# Changing a minibinder against a Brassica lipid-recognition protein

The starting design is a helical minibinder of 77 residues, set against an MD-2-related lipid-recognition domain-containing protein from Brassica.

Target sequence: MTCHILPAALGLGTFVNFTNCRVSYPYRRVNVTSIWIDPYPLPLREINRIKITAETNYNITLGKMILNTFSVPLVLNPVHDEFHLCRDHTVTTCPVTAGPMVINIPVVINGADHYVREYFAEILLIEELINQTMCVTFRYLVRDPEFSTGILAA

Starting binder sequence: MVREIKIEELGTIQEIYEFILEMNDYFGTLDEIYDFLIEQGYDEEKVKEAYKEAKKDNDKMLFLSLVFTYATEYLMQ

All structures and outcomes here come from computational prediction, so real binding may differ.

The binder meets the target with helix 1, helix 4 and the loop leading into helix 1. That loop makes backbone hydrogen bonds to the target's R22. On helix 1, I13 rests against the target's strand residues F70, F120 and T137, while Y17 lies on the target's F70 and P78. On helix 4, S65 hydrogen-bonds to the backbone of the target's L74, E73 forms a salt bridge with the target's R139, and M76 covers the target's T19, F120, T137 and F138.

Each variant is built from and compared with the reference, the best design so far. All changes are in the binder.

## M61→F, L75→R and M76→V

What happens when helix 4 takes M61→F, L75→R and M76→V together? The variant is less likely to bind, by the model, and is not carried forward.

It cannot be placed reliably, so only the old contacts offer clues. M61 just grazes the target's L74, but L75 lies against the target's R22, which an arginine could repel. Valine may also be too short to cover the patch under M76.

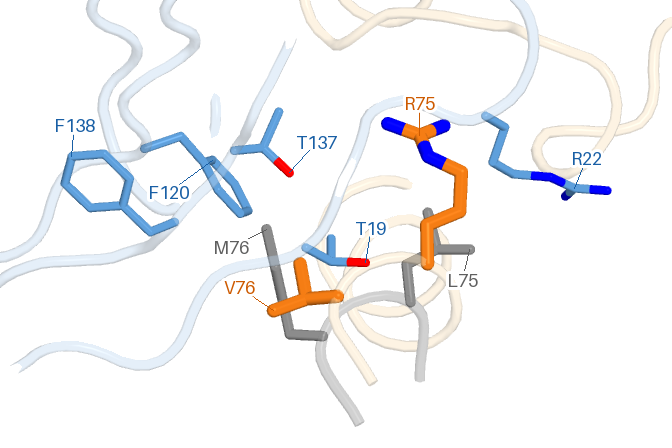
M76→V and L75→R near the target's T19, R22, F120, T137 and F138, with old side chains in gray, new ones in orange and target residues in blue. These views use one predicted model apiece and draw its polar contacts as dashes; only those that persist from model to model count as bonds in the text.

## F19→Y and L75→I

How does F19→Y in helix 1 fare alongside L75→I in helix 4? The pair is predicted to be beneficial, and the variant becomes the reference.

Neither residue at position 19 keeps hold of the target. Position 75 trades leucine's contact with the target's R22 for a light touch on its T19 and T137, and the binder's I20 loosens from the target's L74. These contacts do not explain the gain.

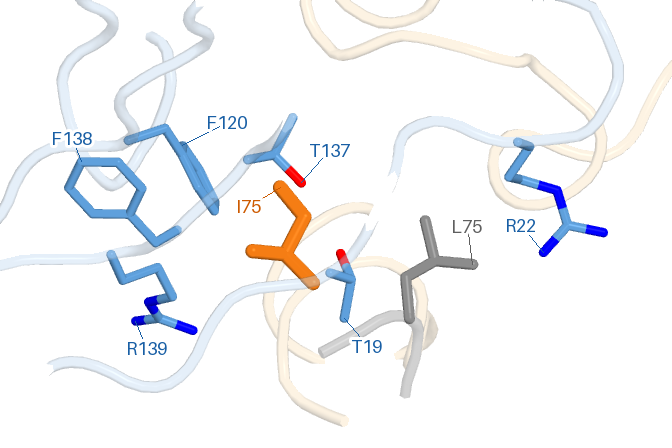
L75→I with the target's T19, R22, F120, T137, F138 and R139.

## E9→Y, T12→K and Y17→I

What follows from E9→Y and T12→K in the loop, with Y17→I in helix 1? Predicted affinity falls sharply, so the reference stays.

No dependable binding arrangement emerges. E9 is peripheral, but T12 nestles against the target's C21, Y25 and E122, and Y17 against its F70 and P78. A long lysine may fit poorly in the first site, and isoleucine offers no flat ring to the second.

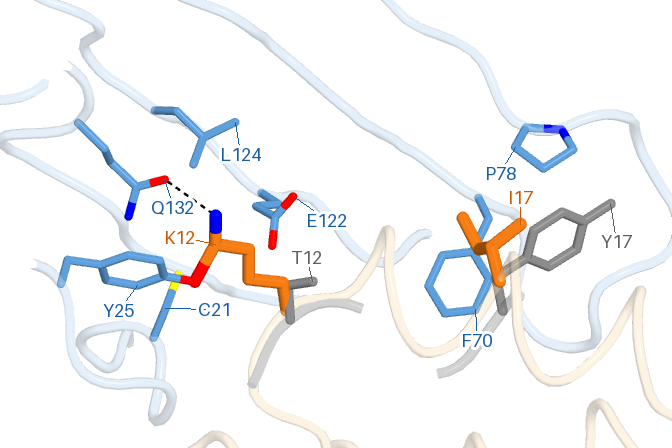
T12→K and Y17→I among the target's C21, Y25, F70, P78 and E122.

## L10→K, L62→Y and M76→L

Where do L10→K in the loop and L62→Y and M76→L in helix 4 lead? The variant badly underperforms in silico and is dropped.

The model cannot settle on a complex, although all three original residues make only glancing contact in this reference: L10 with the target's R22, L62 with its P73 and V75, and M76 with its R139. Lysine near R22 could be repelled, but the cause remains open.

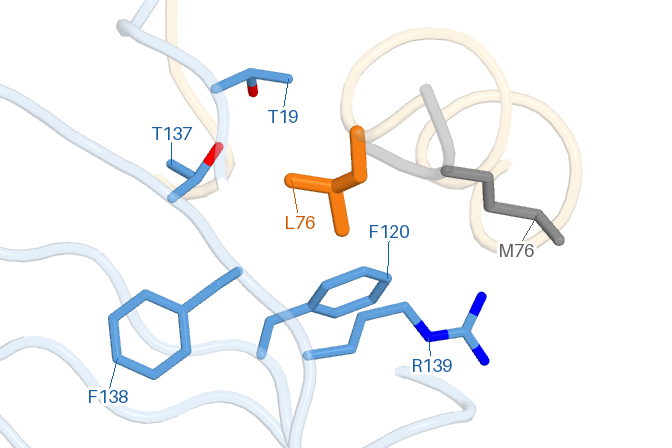
M76→L beside the target's T19, F120, T137, F138 and R139.

## E4→K

Does the charge reversal E4→K, near the binder's N-terminus, matter? It is predicted to diminish binding and is not kept.

E4 has no lasting contact with the target, yet the variant's position becomes uncertain. An effect on the binder's fold or overall charge is possible, though the contacts give no answer.

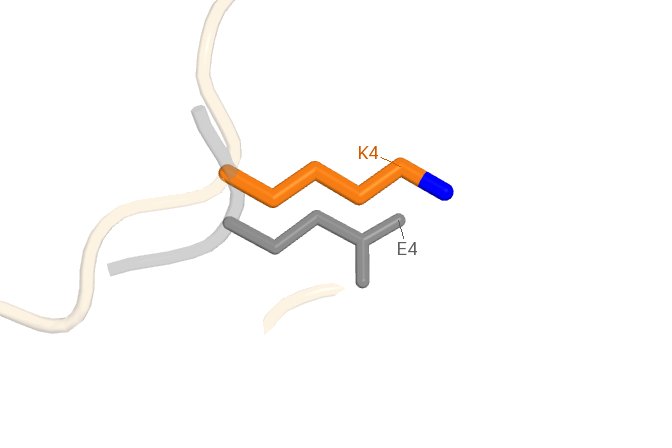
E4→K, with no target residue near enough to be drawn.

## T12→A and I13→L

How do T12→A and I13→L, at the entrance to helix 1, affect the design? Together they are predicted to be strongly deleterious, and both are discarded.

The variant finds no convincing placement. Alanine removes the hydroxyl and methyl of T12, which sits by the target's C21, Y25 and E122. Leucine keeps the size of I13 but branches farther out, which may spoil its fit against the target's F70, F120 and T137. Either could be responsible.

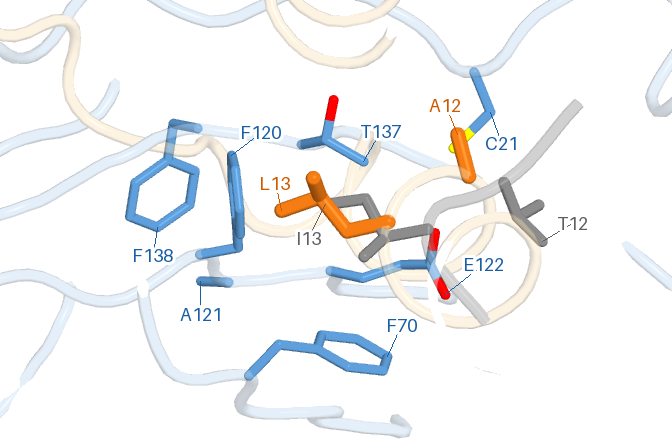
T12→A and I13→L laid onto the reference pose, near the target's C21, F70, F120, E122 and T137.

## I20→V and I75→E

What comes of I20→V in helix 1 with I75→E in helix 4? Predicted affinity falls, and the reference is unchanged.

E75 does form a salt bridge with the target's R22, replacing isoleucine's faint contact with the target's T19 and T137. Meanwhile the shorter V20 loses the light touch on the target's L74. An exposed salt bridge may earn little because both charges are already well hydrated, but its effect cannot be separated from the valine's.

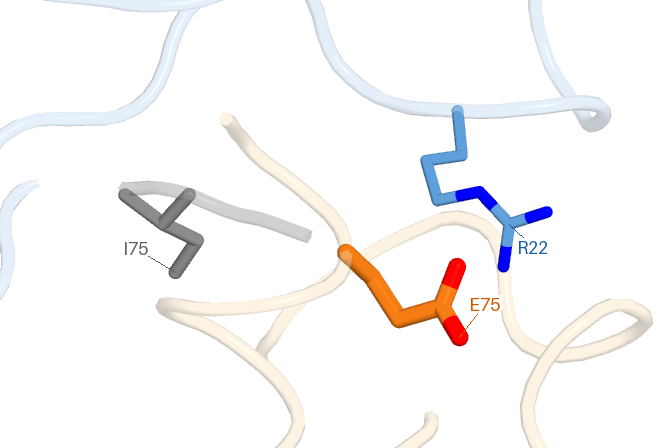
I75→E and the target's R22, with the old binder laid onto the new pose.

## Q14→E and S65→T

What is the effect of Q14→E in helix 1 and S65→T in helix 4? By the model, the variant is far less likely to bind, and it is set aside.

Its placement is unresolved. Q14 lies on the target's F70, an unwelcoming neighbour for a negative charge. S65 tucks against the target's P73 and L74 and hydrogen-bonds to the latter's backbone. Threonine retains a hydroxyl, but its extra methyl may crowd that approach.

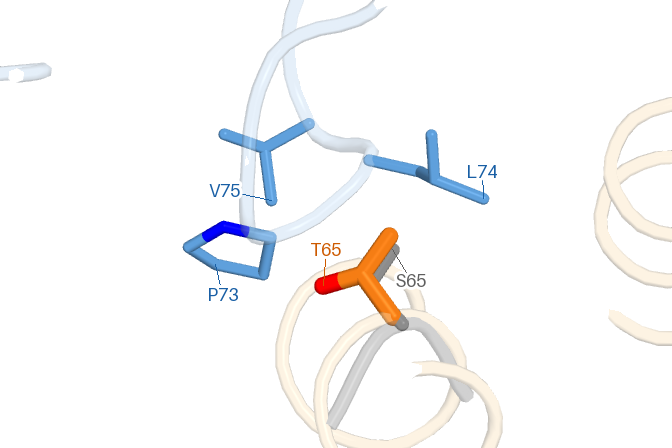
S65→T laid onto the reference pose, beside the target's P73, L74 and V75.

## E9→R, Q14→M and E15→Q

How does the binder respond to E9→R in the loop, with Q14→M and E15→Q in helix 1? The combination is predicted to be about neutral, so the reference stands.

M14 extends glutamine's contact with the target's F70 to N68 and P78, and its backbone hydrogen-bonds to the target's E122. The binder's Y17 gains a hydrogen bond to the target's N77. Positions 9 and 15 lose their marginal contacts with the target's R22 and S24. The broader interface brings no clear net benefit.

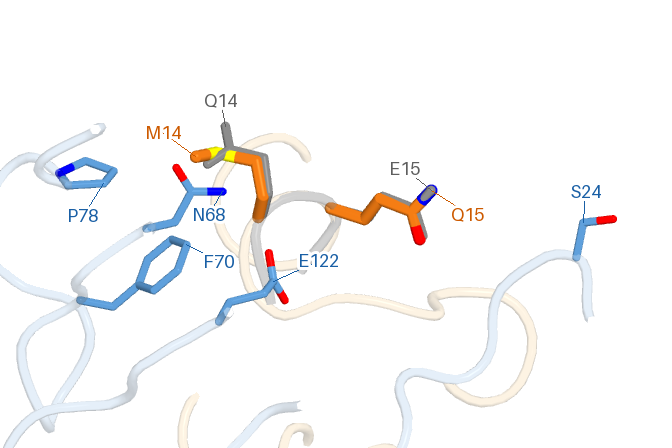
Q14→M and E15→Q with the target's S24, N68, F70, P78 and E122.

## Y17→K, I75→V and M76→Q

What do Y17→K in helix 1 and I75→V and M76→Q in helix 4 do? They are predicted to diminish binding greatly, and none is retained.

The model offers no trustworthy complex. I75 and M76 only skim the target in this reference, whereas Y17 rests on its F70 and P78. Putting a flexible, charged lysine on that nonpolar surface is a plausible cause, though untested alone.

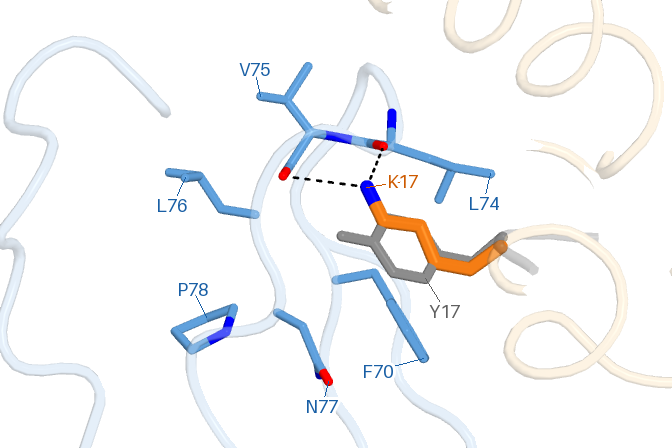
Y17→K near the target's F70, L74, N77 and P78.

## I5→V, Y17→F and T72→V

How does a variant with I5→V in the loop, Y17→F in helix 1 and T72→V in helix 4 compare? It outperforms the reference in silico by a wide margin and takes its place.

F17 keeps a ring on the target's F70 and P78. V72 reaches the target's F120, which T72 does not consistently touch in the previous reference, and the binder's T69 and E73 close onto F120 too. Position 5 stays off the interface, and the binder's E8 loses its backbone hydrogen bond to the target's R22.

Both Y17→F and T72→V remove a hydroxyl beside nonpolar surface, which may lower the cost of shedding water. The gain belongs to the three changes jointly.

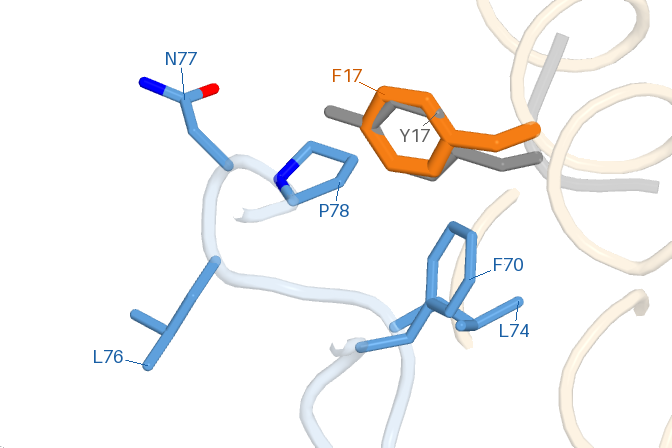
Y17→F against the target's F70, L74 and P78.

## S65→V

What does S65→V in helix 4 do by itself? Predicted affinity drops steeply, and serine stays.

Valine cannot make serine's hydrogen bond to the backbone of the target's L74, and it no longer rests on that loop. The binder shifts: I13 leaves the target's T137, and L66 and T69 leave its P73. Since the earlier threonine variant also fares poorly, small size probably matters here along with the hydroxyl.

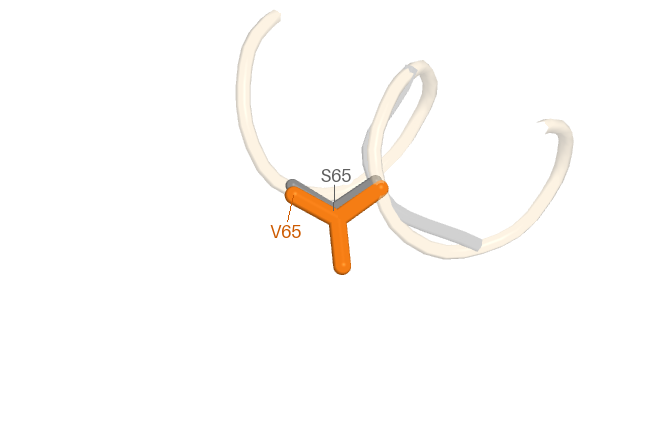
S65→V with the old binder laid onto the new pose and no target residue close enough to draw.

## A71→L

What does the larger side chain of A71→L in helix 4 bring? This change is predicted to boost binding and is carried into the reference.

Neither alanine nor leucine engages the target, but the interface rearranges. The binder's F17 gains the target's L74, and its F68 gains the target's F70 and L74. The binder's L66 and T69 release the target's P73, and S65 releases the target's V75. Leucine may act indirectly, adjusting how the helices present their aromatic rings.

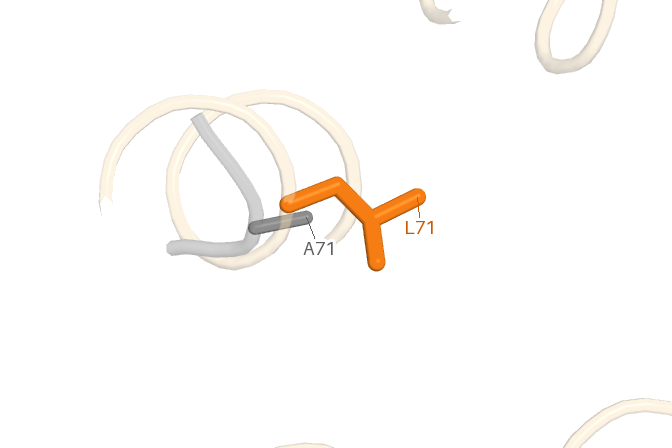
A71→L, with no target residue within drawing range.

## F68→R

How does helix 4 take F68→R? The change is predicted to be severely deleterious, so phenylalanine remains.

F68 sits among the target's F70, L74 and F120, while arginine only brushes the target's V75 and P78. The binder slides, and F17 and S65 lose their hold on the target's L74. New contacts, including one between V72 and the target's F70, do not compensate. The hydrophobic site apparently suits a ring much better than a charge.

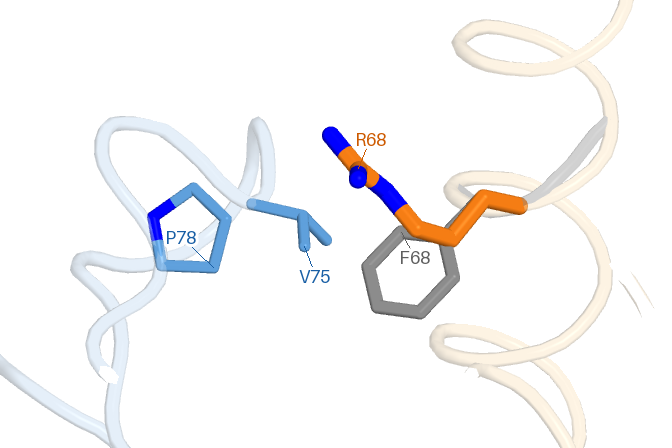
F68→R near the target's V75 and P78, with the old binder laid onto the new pose.

## I13→E, F68→W and Y74→T

What results from I13→E in helix 1 with F68→W and Y74→T in helix 4? The variant is much less likely to bind, by the model, and is rejected.

The binder docks differently. E13 abandons isoleucine's site on the target's F70, E122 and T137, where its charge could clash with E122. W68 moves to the target's loop at P73 to V75, leaving F70 and F120. T74 loses tyrosine's contact and backbone hydrogen bond with the target's R22. With three anchors disturbed, no one change can be blamed.

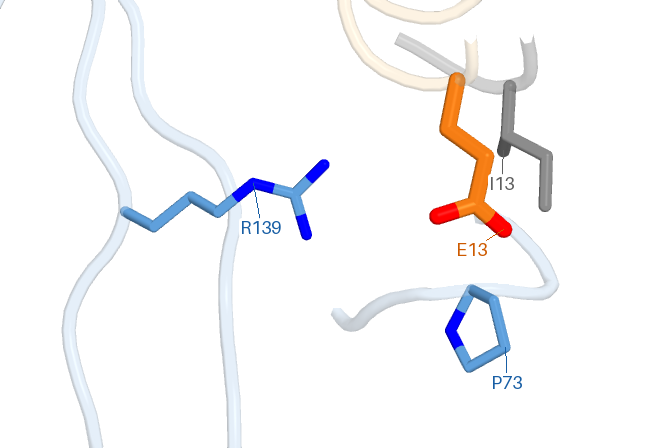
I13→E near the target's P73 and R139, with the old binder laid onto the new pose.

## Q14→V and F68→V

What happens with a valine in each contacting helix, Q14→V and F68→V? The pair heavily underperforms in silico and goes no further.

V14 touches the target's N68 and F70, but the backbone hydrogen bond from position 14 to the target's E122 is gone. V68 merely grazes the target's L76. It is probably too short to bridge the target's F70, L74 and F120, which suggests that hydrophobicity alone is insufficient there.

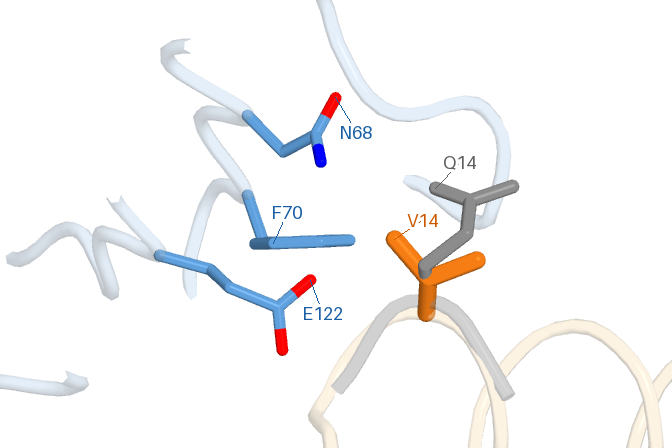
Q14→V with the target's N68, F70 and E122.

## L10→K, E15→M and S65→L

How do L10→K in the loop, E15→M in helix 1 and S65→L in helix 4 combine? A large fall in predicted affinity leaves the reference in place.

The model cannot locate the binder with any certainty. L10 and E15 have little or no target contact to lose, while leucine at 65 adds bulk and cannot supply serine's hydrogen bond to the target's L74. That fits the other changes at 65, although L10→K also appears in an earlier poor variant.

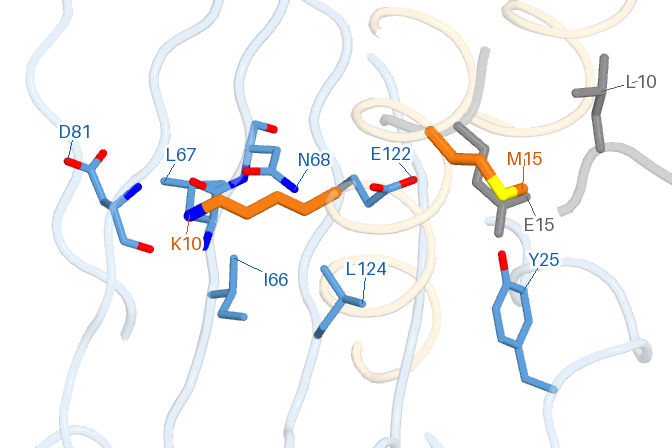
E15→M and L10→K laid onto the reference pose, with the target's Y25, N68, E122 and L124.

## L10→F and E73→D

What is the result of L10→F in the loop and E73→D in helix 4? They are predicted to diminish binding and are not adopted.

Locally little alters: F10 still skims the target's R22, and D73 keeps the salt bridge with its R139. Elsewhere, despite some new contacts, the binder's F68 loses the target's F70 and L74, and T12 loses the target's C21. The shorter acid may tug helix 4 out of position, but F10 could also contribute.

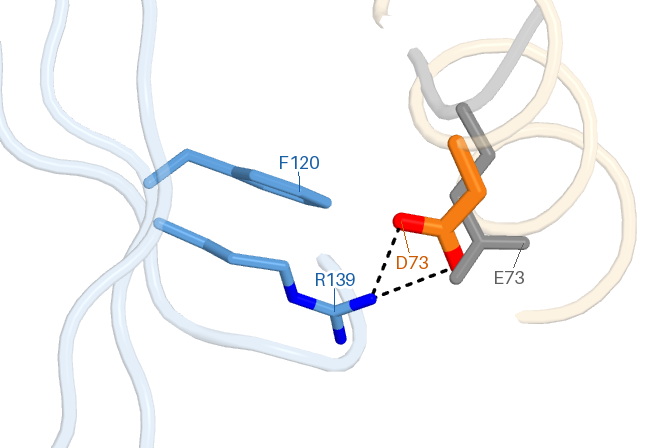
E73→D beside the target's F120 and R139.

## L10→V, F17→L and F68→M

Where does L10→V in the loop, with F17→L in helix 1 and F68→M in helix 4, leave the design? The set is predicted to be highly deleterious, and the reference holds.

L17 slips off the target's F70, L74 and P78, and M68 retains only the target's F70. As the binder shifts, V10 gains a backbone hydrogen bond to the target's R22, but G11 loses its own, and E73 parts from the target's R139. Aliphatic chains seem unable to replace the two rings.

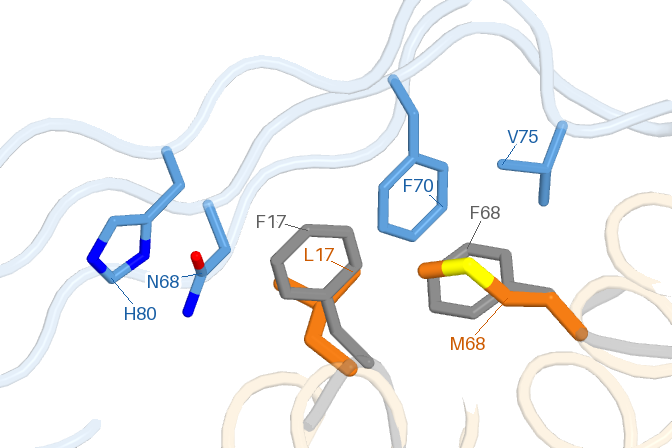
F17→L and F68→M with the target's N68, F70, V75 and H80.

## The resulting design

The best design overall is the reference established by A71→L, which also carries I5→V, Y17→F, F19→Y, T72→V and L75→I. It far outperforms the start in silico, and its interface is modelled with confidence.

Final binder sequence: MVREVKIEELGTIQEIFEYILEMNDYFGTLDEIYDFLIEQGYDEEKVKEAYKEAKKDNDKMLFLSLVFTYLVEYIMQ

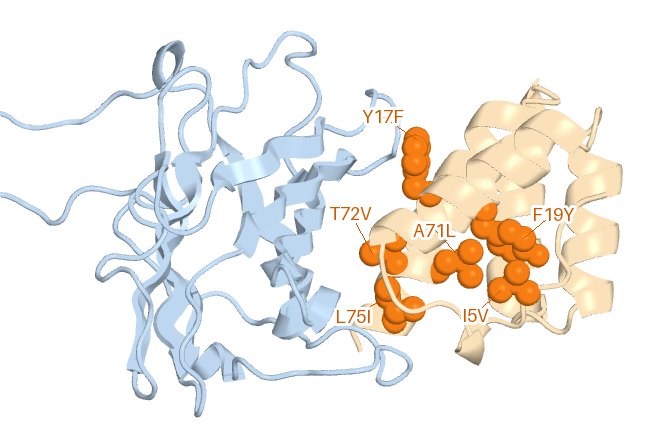
The whole final complex, with the target in pale blue, the binder in pale orange and side chains that differ from the start as orange spheres.

## What this target wants from a binder

The predictions favor nonpolar cover over the target's F70, L74, P78 and F120. The binder supplies it with phenylalanines at 17 and 68, isoleucine at 13 and valine at 72, while M76 extends it to the target's T137 and F138. Leucine at 71 appears to help from outside the interface.

Around this core, the predictions favor a small serine at 65 bonded to the backbone of the target's L74, and glutamate at 73 paired with the target's R139. They also favor preserving the binder's G11 to Q14 stretch and Y74, which hold the target's R22 and E122 through backbone hydrogen bonds.

The changes to avoid, by the model, are charges at 13, 17 or 68, aliphatic substitutes for the two phenylalanines, larger side chains at 65 and lysine at 4. Many of these are seen only in combination, so the firmest evidence on the interface concerns S65 and F68. An added salt bridge or a wider contact patch does not by itself ensure better predicted binding.